# Design review: a nanobody against the SUMO groove

The target is a small ubiquitin-related modifier (SUMO) from Euteleostomi, one of a family of proteins that cells attach to other proteins to change their behaviour. The binder is a nanobody. Every structure and every outcome below is computed; nothing has been measured in an assay.

Target sequence: MSNVYILHSLISPFFTLLLLFQEGVKTENDHINLKVAGQDGSVVQFKIKRHTPLSKLMKAYCERQGLSIRQIRFRFDGQPINETDTPAQLEMEDEDTIDVFQQQTGGFC

Starting nanobody sequence: EVQLVESGGGLVQPGGSLRLSCAASGFAFSLASMAWFRQAPGKEREFVAESSKGGRLKYGASVVGRFTMSRDDSKNTVYLQMNSLRAEDTAVYYCAAHFRLSEDLSVNYWGQGTLVTVSS

Residues are numbered sequentially along each chain as shown, not by an antibody scheme.

## The site

The target presents a strand, H31 and N33 beside V44 to K49, next to a helix carrying K56, L57, A60 and R64. F46, I48 and L57 offer greasy surface, while K47, K49, K56 and R64 make the surroundings strongly positive.

The nanobody reaches this site mainly with CDR3. In the starting model, the backbones of its D104, S106 and N108 hydrogen-bond with the backbones of target K49, K47 and Q45, as one strand pairs with another. Between them, binder L105 packs against F46, I48, K56 and L57, and V107 against F46. Binder D104 also forms a salt bridge with K56 and a hydrogen bond to T52. Binder S102 hydrogen-bonds to K56, F99 packs on R64, Y109 on V44, and framework residue W110 hydrogen-bonds to Q45.

## 1. F to P at position 99, S to R at position 106

Both substitutions fall in CDR3. Predicted binding is greatly reduced, and the starting design remains the best design so far. F99 had packed on target R64, and S106 had paired with K47 through its backbone. The model no longer places the binder reliably, so neither new contact can be read. A plausible reason is that arginine adds positive charge beside lysine, but the pair cannot be separated here.

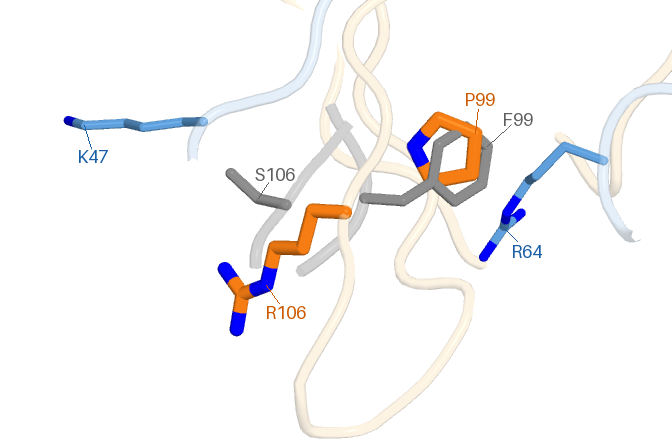
F to P at position 99 and S to R at position 106, laid onto the earlier pose, with the old side chains gray, the new ones orange and target K47 and R64 blue. Here and below, any dashes link polar atoms that lie close in one sampled model; a bond that most other predictions lack is treated as absent in the text.

## 2. S to G at position 102, D to T at position 104

This design changes two CDR3 residues that both reach target K56. It underperforms the best design so far by a wide margin in silico, and is set aside. S102 had supplied a hydrogen bond to K56, and D104 a salt bridge to the same lysine as well as contacts with K49 and T52. No dependable pose replaces them. Glycine has no polar side chain and threonine no charge, which probably matters beside lysines.

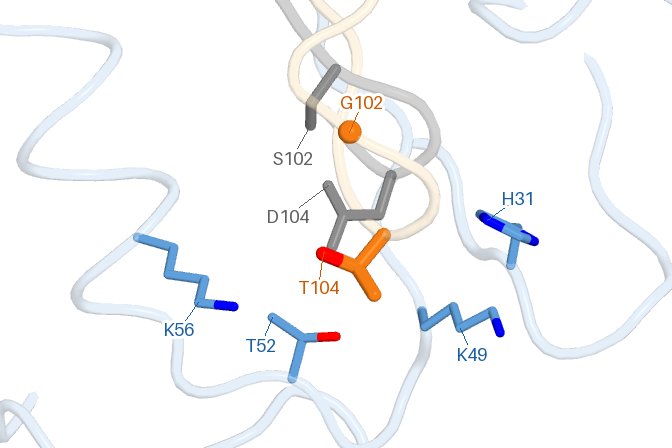
S to G at position 102 and D to T at position 104, shown with target H31, K49, T52 and K56.

## 3. D to S at position 104

Here position 104 changes alone. Predicted binding is reduced, so D104 stays. The aspartate had paired with K49, hydrogen-bonded to T52 and formed a salt bridge with K56. Serine is also small and polar but carries no charge, and the loss of that charge is the likeliest reason for the drop. The pose is too uncertain to show which contacts survive.

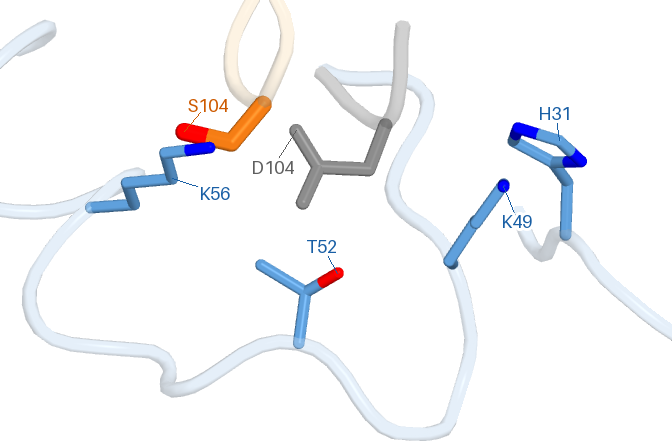
D to S at position 104, laid onto the earlier pose, with target H31, K49, T52 and K56.

## 4. L to Y at position 105, S to Q at position 106

These neighbours sit mid-CDR3, one against the greasy part of the site and the other beside K47. Predicted binding is greatly reduced, and the starting design is kept. L105 had packed on F46, I48, K56 and L57. Tyrosine is bulkier and more polar, so it may suit that space poorly, but the glutamine changed too and the model finds no trustworthy placement.

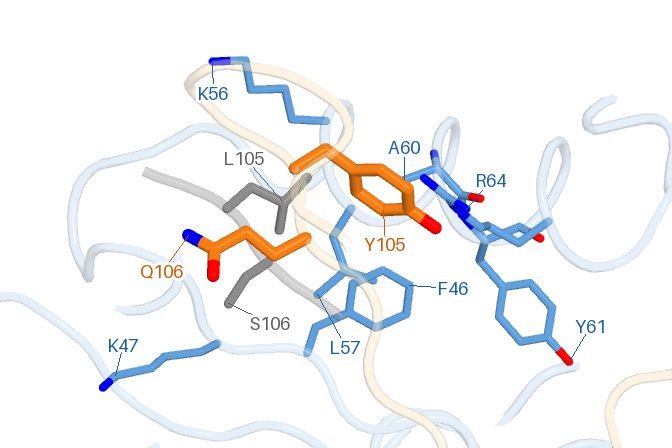
L to Y at position 105 and S to Q at position 106, laid onto the earlier pose, with target F46, K47, K56, L57, A60, Y61 and R64.

## 5. N to I at position 108

This single substitution lies near the end of CDR3. The design outperforms its predecessor in silico and becomes the best design so far. The backbone hydrogen bond between position 108 and target Q45 is kept, and the isoleucine side chain now also packs on Q45. Added nonpolar contact is the probable benefit, though the whole pose shifts as well.

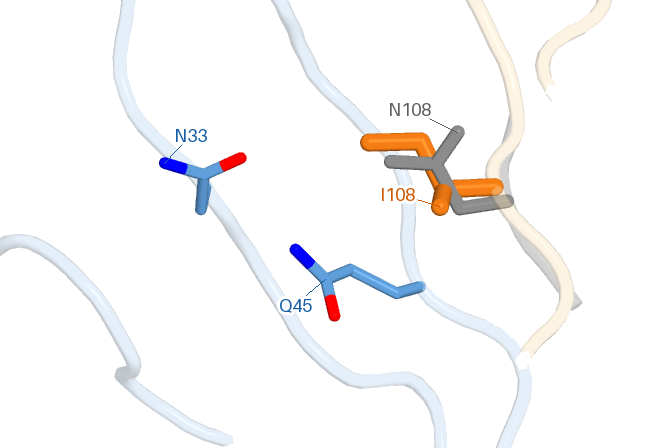
N to I at position 108, shown with target N33 and Q45.

## 6. L to E at position 31, F to L at position 99

One substitution is in CDR1, the other in CDR3. Predicted binding is improved, and both are carried forward. The local contacts do not explain why: position 31 has no lasting contact with the target before or after, and position 99 only grazes R64 in both models. The pose moves, and the binder's framework residue F47 now packs on target L20. Which substitution helps remains open.

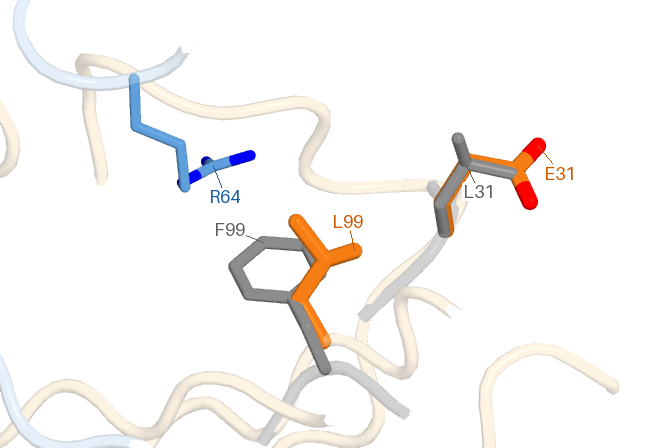
L to E at position 31 and F to L at position 99, with the old binder laid onto the new pose and target R64 shown.

## 7. S to R at position 106

Arginine is tried at position 106 on its own. Predicted binding is reduced, and S106 is retained. The backbone pairing with target K47 persists, and the longer side chain even packs on that lysine. But both residues are positively charged, and their repulsion likely outweighs the extra contact.

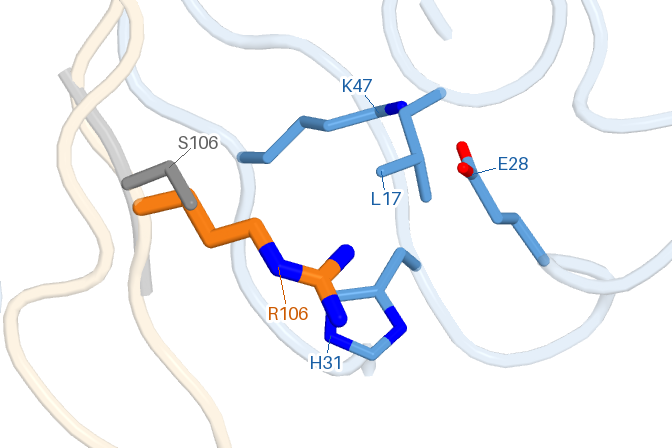
S to R at position 106, shown with target L17, E28, H31 and K47.

## 8. S to I at position 33

This CDR1 position lies at the edge of the interface. Predicted binding is essentially unchanged, and the substitution is not adopted. S33 had made only fleeting contact with target F21, and I33 makes none that lasts. The contact between binder F47 and target L20 also disappears. Neither interaction seems to count for much in the prediction.

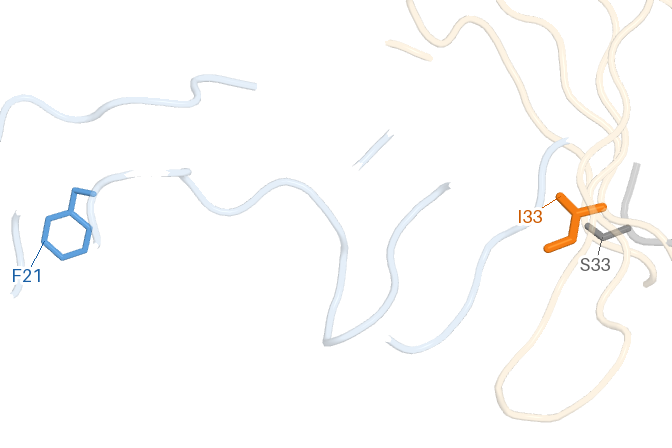
S to I at position 33, shown with target F21.

## 9. I to Q at position 108, Y to I at position 109

Two adjacent CDR3 residues exchange character, one becoming polar and the other nonpolar. The design falls far short of the best so far in silico and is dropped. Q108 keeps the backbone bond with target Q45 but not the side-chain packing. I109 loses the hydrogen bond that Y109 made to R64, which an aliphatic side chain cannot replace. Binder V2 picks up new contacts with R64, evidently too little to compensate.

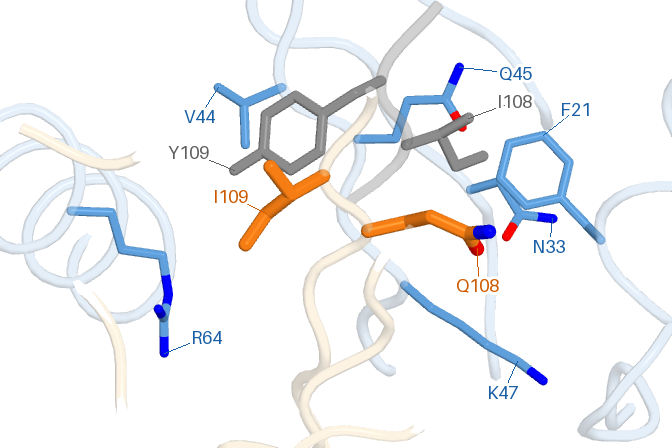
I to Q at position 108 and Y to I at position 109, shown with target F21, N33, V44, Q45, K47 and R64.

## 10. G to N at position 26, F to L at position 27

Both residues belong to CDR1. Predicted binding is about the same, and the earlier residues are kept. G26 and F27 had brushed against target R64; N26 and L27 hold no steady contact. The pose shifts and F47 again leaves L20. With so little contact to lose, a flat result is unsurprising.

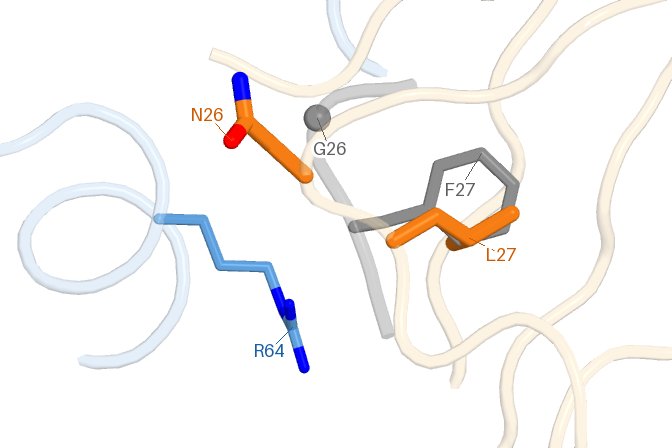
G to N at position 26 and F to L at position 27, shown with target R64.

## 11. H to D at position 98, S to D at position 106

Two aspartates enter CDR3 together. Predicted binding is improved, and both are carried forward. H98 had packed on target F21; D98 instead forms a salt bridge with K47. D106 keeps the backbone pairing with K47 and adds packing and a salt bridge of its own. Negative charge beside a lysine is the likely advantage, even though S102 loses its hydrogen bond to K56. The two contributions are not separated.

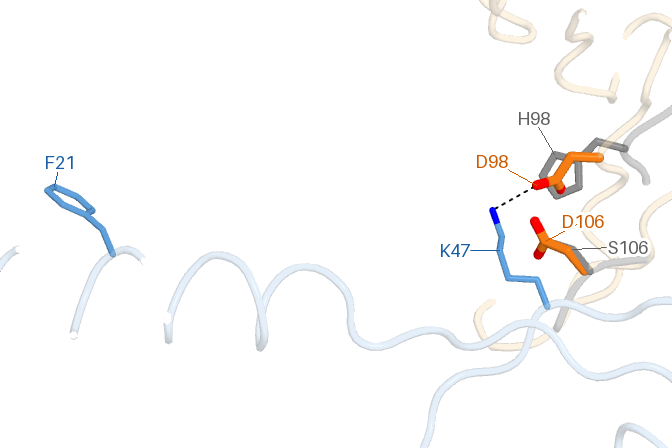
H to D at position 98 and S to D at position 106, shown with target F21 and K47.

## 12. L to D at position 101

This CDR3 residue faces the target's helix. Predicted binding is reduced, and L101 stays. Leucine had packed on target R64. Aspartate gains a salt bridge with that arginine but also sits near E63, which shares its negative charge. That repulsion, with the loss of nonpolar packing, may explain why the new salt bridge does not pay off.

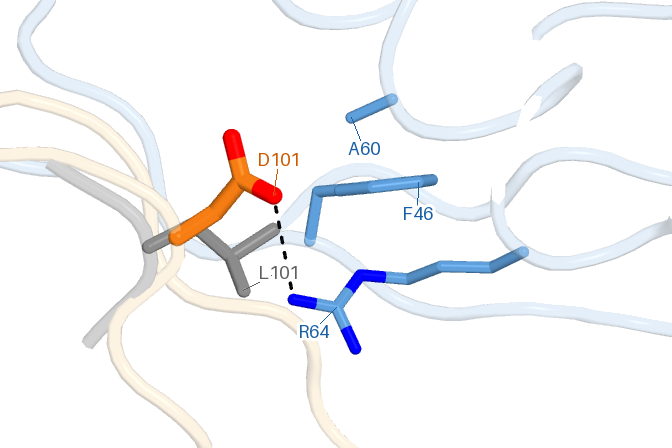
L to D at position 101, shown with target F46, A60 and R64.

## 13. L to N at position 99, I to Q at position 108

Two nonpolar CDR3 side chains become polar amides. Predicted binding is greatly reduced, and the best design so far is unchanged. L99 had made only marginal contact with target R64, whereas I108 had packed on Q45 and K47. Losing the latter packing is the more plausible cause, but no reliable pose emerges to test that.

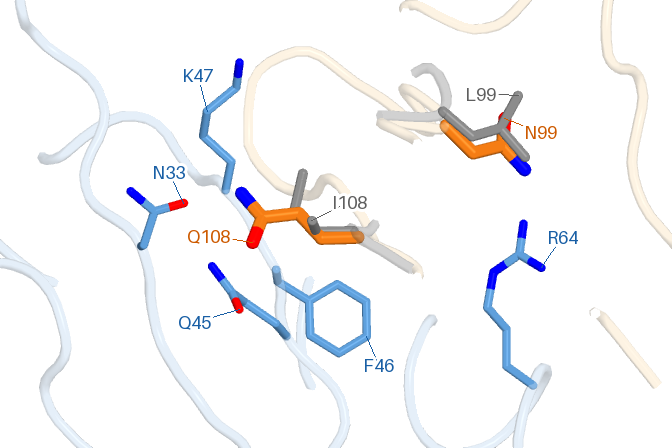
L to N at position 99 and I to Q at position 108, laid onto the earlier pose, with target N33, Q45, F46, K47 and R64.

## 14. I to S at position 108

Position 108 now changes alone. Predicted binding is greatly reduced, so I108 remains. Serine keeps the backbone bond and some packing with target Q45, but loses contact with K47. The pose also shifts, and W110 gives up its hydrogen bond to Q45. The smaller, polar side chain probably provides too little nonpolar contact.

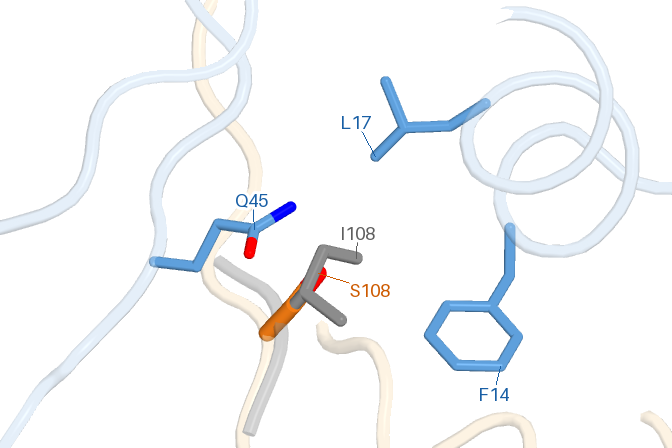
I to S at position 108, with the old binder laid onto the new pose and target F14, L17 and Q45 shown.

## 15. D to L at position 98, Y to F at position 109

One substitution removes a charge, the other a hydroxyl. The design underperforms badly in silico and is rejected. D98 had bridged to target K47, while L98 just grazes G24. F109 packs on R64 but cannot make the hydrogen bond that Y109 made. L101 also leaves R64, and new packing of binder F37 on V25 does not make up for it. Lost polar contacts are the likely reason, with the two shares unresolved.

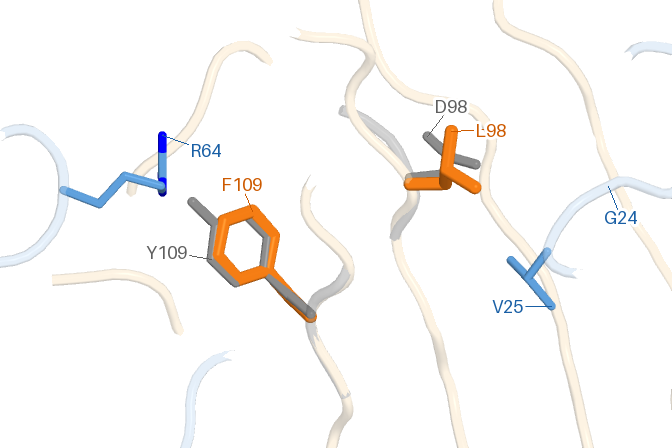
D to L at position 98 and Y to F at position 109, with the old binder laid onto the new pose and target G24, V25 and R64 shown.

## 16. D to W at position 98, D to I at position 106

Both CDR3 aspartates are replaced by nonpolar residues. Predicted binding is reduced, and the aspartates stay. W98 finds no steady contact. I106 keeps its backbone pairing and packing with target K47, yet both salt bridges to that lysine are gone, which probably accounts for the decline. V107 also stops packing on R64.

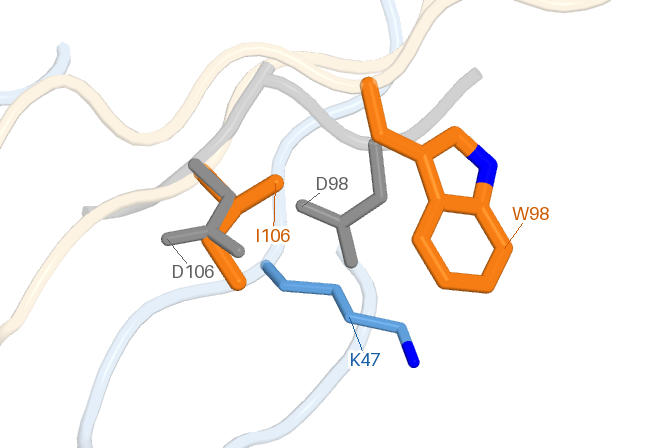
D to W at position 98 and D to I at position 106, shown with target K47.

## The best design overall

The best design is the one from section 11. It carries E31, D98, L99, D106 and I108, and its predicted binding is far better than that of the starting design. Confidence in its modelled interface is only moderate.

Final nanobody sequence: EVQLVESGGGLVQPGGSLRLSCAASGFAFSEASMAWFRQAPGKEREFVAESSKGGRLKYGASVVGRFTMSRDDSKNTVYLQMNSLRAEDTAVYYCAADLRLSEDLDVIYWGQGTLVTVSS

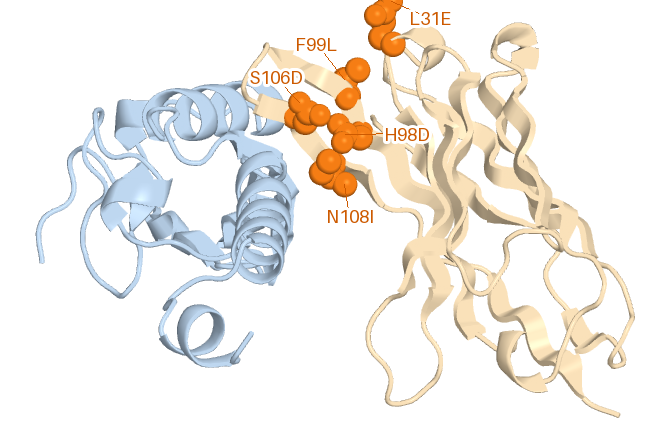
The whole final complex, with the target pale blue, the binder pale orange and the side chains that differ from the start as orange spheres.

## What this target wants from a binder

The predictions favor a CDR3 that pairs with the target strand through the backbones of positions 104, 106 and 108. Pairing alone is not enough: several weaker designs keep it at 106 or 108 and differ in their side chains.

At 108, they favor a nonpolar side chain. Isoleucine improves on asparagine, and serine alone is much worse than isoleucine. At 104, aspartate is preferred over serine, consistent with its salt bridge to K56. At 106, arginine alone is unfavorable beside K47, and aspartate looks best, though it was only tested alongside changes at 98. An acidic residue at 98 is supported with the same reservation.

Negative charge is not welcome everywhere. At 101, facing R64 but close to E63, leucine is preferred over aspartate. L105 fills the greasy part of the site and Y109 hydrogen-bonds to R64; keeping both is the cautious choice, since their replacements did poorly but always with a second substitution.

Positions 26, 27 and 33 tolerate the changes tried, with little effect. The roles of 31 and 99 remain unclear. Overall, the predictions advise against positive charge near K47, polar replacements at 108, and the loss of acidic groups that face the lysines.